The target was a TfoX N-terminal domain-containing protein from unclassified Acidobacteriota, possibly a single domain of it: MKPKKKAAKTKSKRPKMPKWFPVDDEMKELSAMLEKEVSDWPGVSKRPMFGYQGLYRDGAIFAALPRSRAMKSPRSLMFKFASMSSELLDSAKKDSRIDTISGVPGPGWFLFEMDDASAMQSALGWLGRAYEAAPK

The starting binder was a nanobody of 117 residues, numbered here sequentially along the chain: QVQLQESGGGLVQAGGSLRLSCKASGISVRRYVMTWYRQAPGKERELVALITTRGNTLTVDSVKGRFTISRDNVQNTVYLEMNNLKPEDTAVYYCNALSAPLGLDYWGQGTQVTVSS

Backbone model:
Amino acid sequence: MKPKKKAAKTKSKRPKMPKWFPVDDEMKELSAMLEKEVSDWPGVSKRPMFGYQGLYRDGAIFAALPRSRAMKSPRSLMFKFASMSSELLDSAKKDSRIDTISGVPGPGWFLFEMDDASAMQSALGWLGRAYEAAPK
Amino acid sequence: QVQLQESGGGLVQAGGSLRLSCKASGISVRRYVMTWYRQAPGKERELVALITTRGNTLTVDSVKGRFTISRDNVQNTVYLEMNNLKPEDTAVYYCNALSAPLGLDYWGQGTQVTVSS
């Protein structure tokens, strides 16, 4: 009986994609309010992304606000920090609305949970920190 | 030096009204996101109402229709009109000013509101 060397058929194991959630009318209104406030900041431009509105300072993305869909929860916004001081990281870890662990959609991205309207001032503060940290 | 001075608190019967004031110095309130917070004994500080630099306002559901935030840029003052007050509105009320692009905020010292049943 001849031994049969069979190449194992490797199943493609795709990484699980983060779950996408439709956003409700309240979250759309909160996102629009944040967007209007940020739009007046020097050098800000906006580009649509899948489900989000991307916010850029002089061509560098620093945030994404949900318009129709959001990652991981129906209420998440995303901030991008191009560089991350230990003080900023420590502050983010202490904020219960910020997920510093997920790494979604990639390195330097943080998710912020907009629980309800009460999170608005905190969200604006974090948007400002991401805007200030954007590279030139 | 930035200072926020709250005033207008006091003791009021349920169903009554108060107007809180937050007078600012060292900043122009029209350039800041202005927020009223409150903190009841044994509870966490919670946002009550906010006015953006664009003049858009937001109030939380528990006070919607009863409380109104407004801003007077000439007097450099932010107001909280509180109507139909309830015992659960009893708290220290704080004014906050946020320079969102700088990620920097300032707090007042607070004013007590007590609503008796």

The site was mostly helical. On the target, one stretch offered M33, E37 and D40, another offered A117, S118, M120, Q121, L124, G125 and Y131, and a loop supplied W41. The binder met the acidic residues with T53 and R54 of CDR2, hydrogen bonded to Q121 through framework Y37 and CDR3 N96, and laid the tip of CDR3 against W41.

Every structure and outcome we will look at was computed, and none was checked by experiment. In each round, a script made mutations in the best design so far, which we will call the parent.

## Round 1

With N96→L/D105→N, interaction with the target was predicted to be disfavoured. In CDR3, N96 had hydrogen bonded to the target's Q121, whereas leucine could only rest against it. Position 105 grazed Q121 either way. The binder's L50 and L98 also lost contact with Q121, and L98 with G125. Removing a polar partner from the glutamine plausibly unsettled this patch, and the starting design remained the parent.

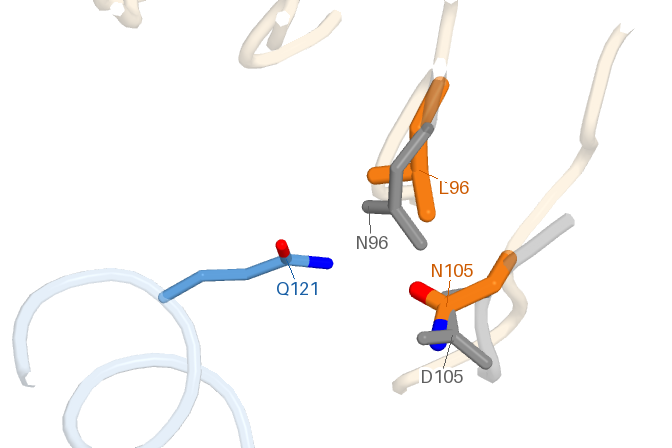
N96→L/D105→N near the target's Q121, with old side chains gray, new ones orange and target residues blue. Here and below, any dashes link polar atoms that lie close in one sampled model; the text follows the consensus of the predictions, so the two can differ.

## Round 2

Next came R54→Q/N56→L, which improved predicted affinity. In CDR2, R54's salt bridge to the target's D40 gave way to a glutamine that hydrogen bonded to D40 and lay against K36. Position 56 went from brushing M33 and K36 to packing on M33. Leucine suits a greasy methionine, and a neutral side chain may sit more comfortably beside a lysine, but we cannot divide the credit. This became the parent.

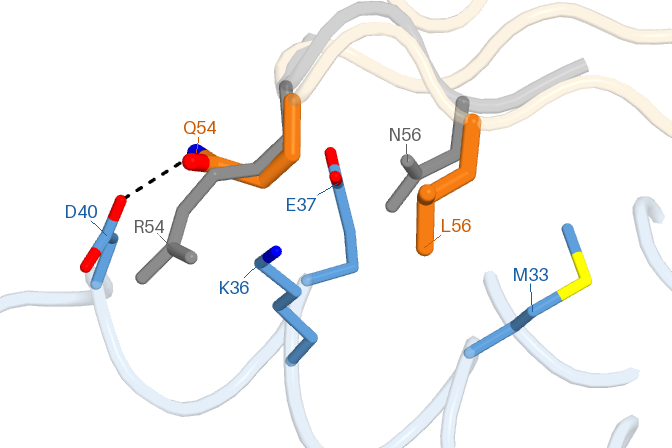
R54→Q/N56→L beside the target's M33, K36, E37 and D40.

## Round 3

What T35→G/T52→L did to modelled binding was reduce it. In CDR1, T35 had only skimmed the target's Q121, and glycine made no lasting contact. In CDR2, leucine packed on M33, where T52 had lightly touched M33 and E37. The contacts explain this poorly, though glycine may have loosened the binder's own fold. The parent stayed.

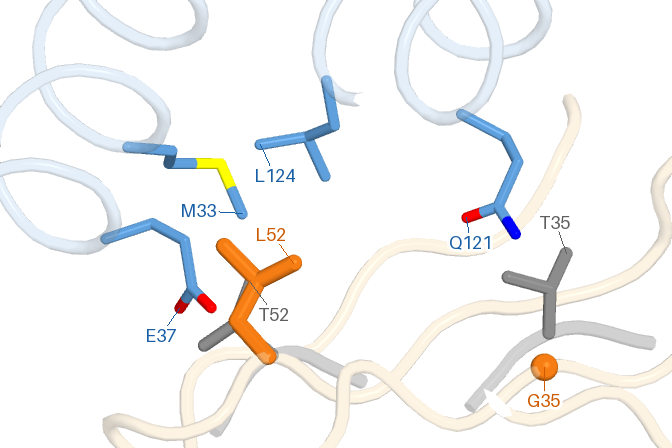
T35→G/T52→L with the target's M33, E37, Q121 and L124.

## Round 4

Compared with the parent, T35→I/L50→I produced about equivalent predicted binding. Isoleucine at 35 settled against the target's Q121, which threonine had hardly reached. In CDR2, L50 had packed on M120 and Q121, but isoleucine, branching nearer the backbone, only grazed M120. A gain and a loss may have cancelled, and neither mutation was kept.

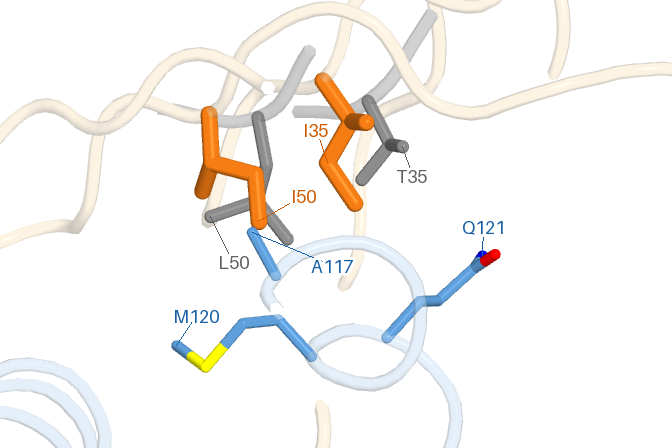
T35→I/L50→I facing the target's A117, M120 and Q121.

## Round 5

Under T35→R/L98→K, the computed interaction was strongly disfavoured. T35 had sat at the edge of the target's Q121, and L98 of CDR3 had covered Q121 and L124. The variant could not be placed reliably, so there were no new contacts to read. Long, charged side chains were probably hard to bury against this uncharged patch. The pair was dropped.

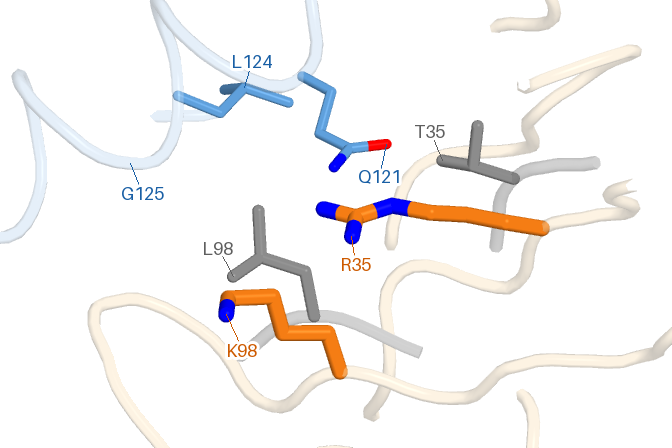
T35→R/L98→K around the target's Q121, L124 and G125.

## Round 6

The pair L56→V/A100→T left predicted affinity essentially as it was. Valine kept leucine's contact with the target's M33 and added K36. In CDR3, threonine held on to W41 but gave up alanine's contact with L124, while the binder's V33 came away from E37. These modest substitutions seemed to be tolerated, and the parent stood.

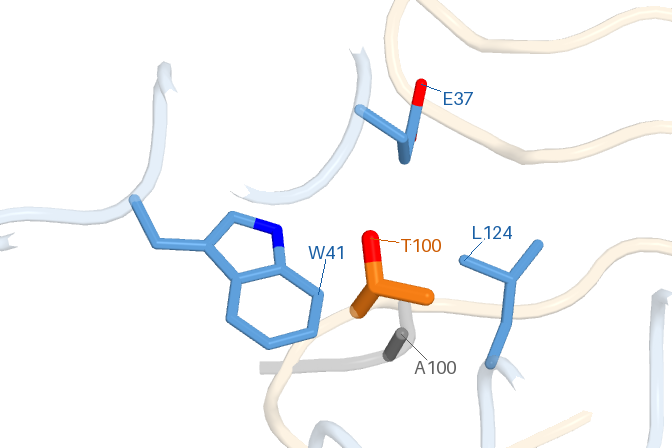
A100→T near the target's E37, W41 and L124.

## Round 7

The effect of L50→V/L56→W was to reduce expected binding sharply. Valine no longer held the target's M120 and Q121 as L50 had. Tryptophan extended the contact at 56 from M33 to M120, but the binder's V33 lost E37 and its L47 lost S118. A shortened side chain alongside a bulky one may have spoiled the overall fit. Both were discarded.

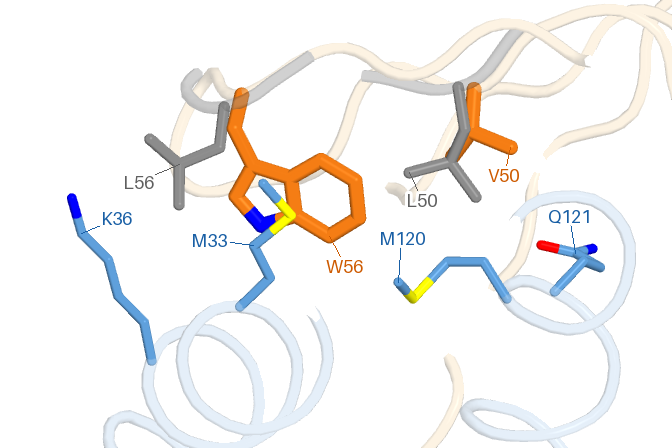
L50→V/L56→W among the target's M33, K36, M120 and Q121.

## Round 8

Against the parent, Q54→I/L56→P produced looser modelled binding. Isoleucine still lay on the target's K36 but could not replace glutamine's hydrogen bond to D40. Proline, which also constrains the backbone, barely reached the M33 that leucine had packed on. Either loss could have been responsible, so Q54 and L56 stayed.

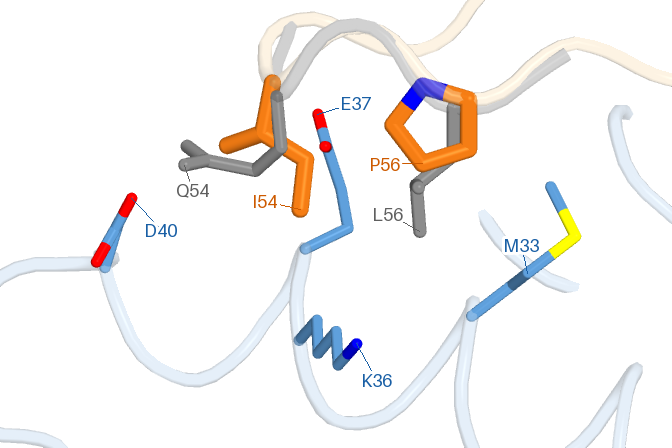
Q54→I/L56→P next to the target's M33, K36, E37 and D40.

## Round 9

With V33→K/A100→F, interaction was predicted to be heavily disfavoured. The binder's V33, in CDR1, had nestled against the target's E37 and L124, and A100 against W41 and L124. No trustworthy arrangement emerged for the variant. Lysine beside glutamate and phenylalanine beside tryptophan sound attractive, but there may simply have been no room. The parent was unchanged.

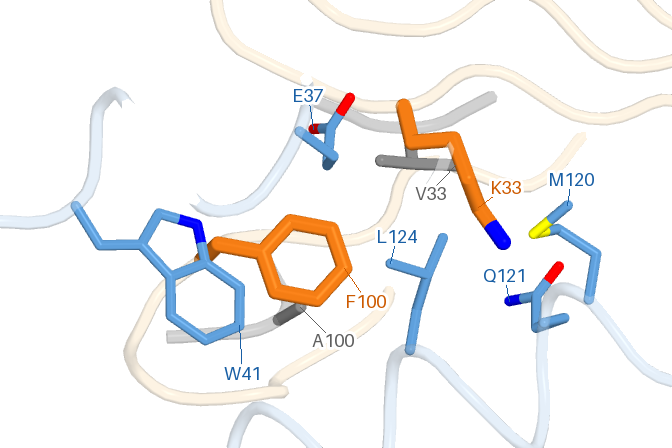
V33→K/A100→F with the target's E37, W41 and L124.

## Round 10

Then we had G55→D/P101→A, which raised predicted affinity. Position 55 in CDR2 made no persistent target contact before or after. In CDR3, alanine kept proline's contact with the target's W41 and lost the one with Y131. The contacts do not account for the gain, which might have reflected a change in loop shape. Both mutations were carried forward.

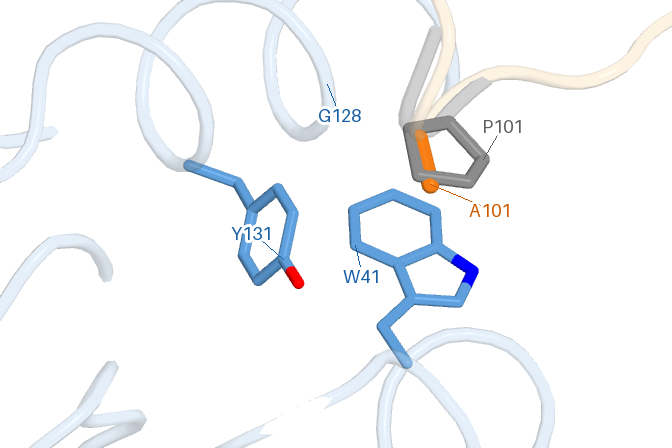
P101→A near the target's W41, G128 and Y131.

## Round 11

What N96→T/L98→H did to computed binding was weaken it. Histidine packed on the target's Q121 as leucine had, but the shorter threonine lost N96's hydrogen bond to it, and the bond from the binder's Y37 disappeared too. As in round 1, this suggested that Q121 needed well-placed polar partners. The parent was retained.

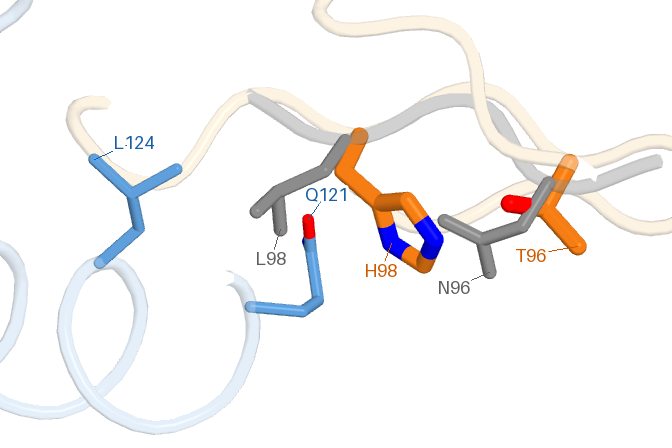
N96→T/L98→H beside the target's Q121 and L124.

## Round 12

Relative to the parent, L58→A/G103→L produced tighter predicted binding. In CDR2, L58 had touched the target's L30, M33, A117 and M120, and alanine kept only M33. In CDR3, where G103 had made no steady contact, leucine lay across G128, R129 and E132. Glycine leaves an opening on a helix, and its charged neighbours have nonpolar stems for a leucine to cover. That new patch may have outweighed the loss, though neither mutation was tried alone. This became the parent.

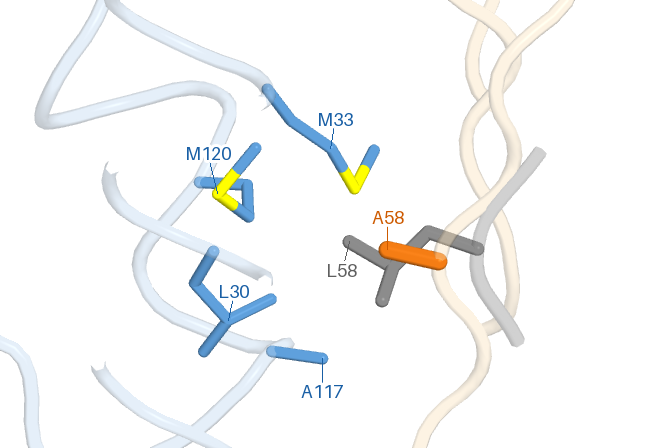
L58→A facing the target's L30, M33, A117 and M120.

## Round 13

Under L56→K/A58→G, the modelled interaction was strongly disfavoured. Both positions had packed on the target's M33. Now lysine lay against E26, glycine just brushed A117 and S118, and the binder shifted. Its L50 picked up M33 but left Q121, V60 left S118, and N96 lost its hydrogen bond to Q121. Giving up the nonpolar contacts at 56 and 58 together probably let it slide. The parent stayed.

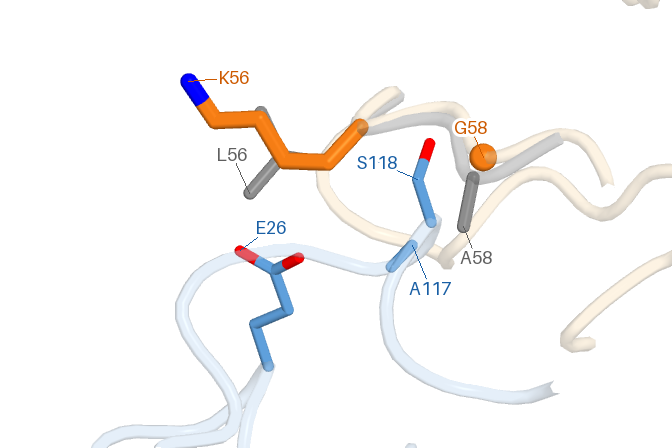
L56→K/A58→G near the target's E26, A117 and S118, with the old binder laid onto the new pose.

## Round 14

The pair L50→K/A101→H left expected affinity roughly where it was. Lysine kept leucine's packing on the target's M120 and hydrogen bonded to Q121. Histidine added a hydrogen bond to the existing W41 contact and reached Y131. In the framework, L47 gained A117 and D61 moved away from the like-charged E26, but Y37 lost its bond to Q121 and V60 left S118. The changes apparently balanced, and the pair was not adopted.

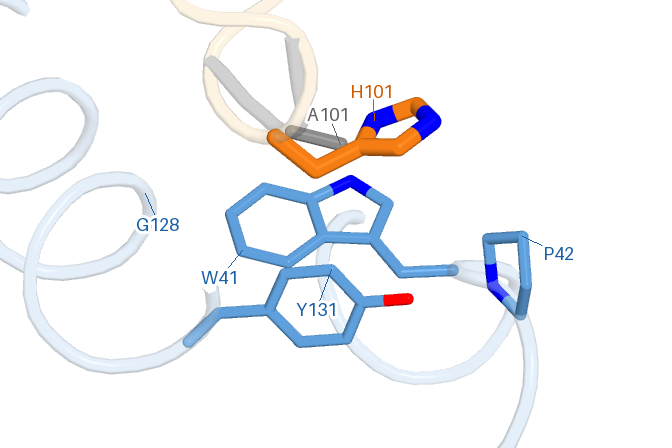
A101→H beside the target's W41, P42, G128 and Y131.

## Round 15

The effect of L56→A/N96→V was to lower predicted binding. Alanine still packed on the target's M33, but valine only skimmed Q121, without N96's hydrogen bond. The binder's Y37 also lost its bond to Q121, and its D61 came close to the target's D116, another negative charge. Once again, replacing N96 accompanied a setback, and the parent stood.

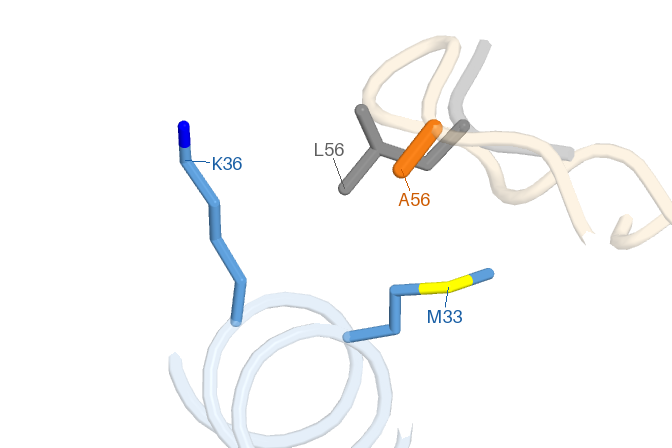
L56→A near the target's M33 and K36.

## What the target wanted

The best design was the one from round 12, carrying R54→Q/G55→D/N56→L/L58→A/P101→A/G103→L. It was predicted to bind far better than the start, with a confidently modelled interface.

Its sequence was: QVQLQESGGGLVQAGGSLRLSCKASGISVRRYVMTWYRQAPGKERELVALITTQDLTATVDSVKGRFTISRDNVQNTVYLEMNNLKPEDTAVYYCNALSAALLLDYWGQGTQVTVSS

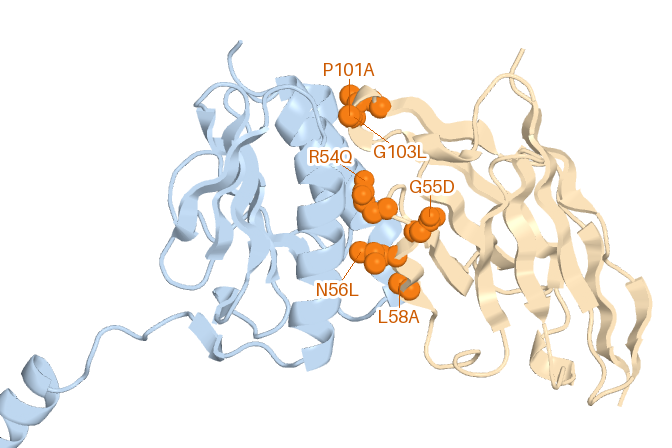
The whole final complex, with the target pale blue, the binder pale orange and side chains that differ from the start as orange spheres.

The mutations always came in pairs, so these lessons are inferences. The predictions favoured polar partners for the target's Q121, supplied by the binder's N96 and Y37, with L50 and L98 packed around them. Position 50 seemed to need reach to M120, which lysine also had. Along the other stretch, they favoured hydrogen bonds from T53 to E37 and from Q54 to D40, and modest nonpolar side chains at 56 and 58 against M33.

Framework L47 and V60 rested on the target's S118. Compact side chains suited binder positions 33 and 100 by L124, alanine or histidine served at 101 by W41, and leucine at 103 extended the interface over G128, R129 and E132.

The predictions argued against replacing the binder's N96 with leucine, threonine or valine, putting long charged residues at 35 and 98 together, or enlarging 33 and 100 together. They also disfavoured shortening 50 while crowding 56, and stripping the nonpolar cover from the target's M33.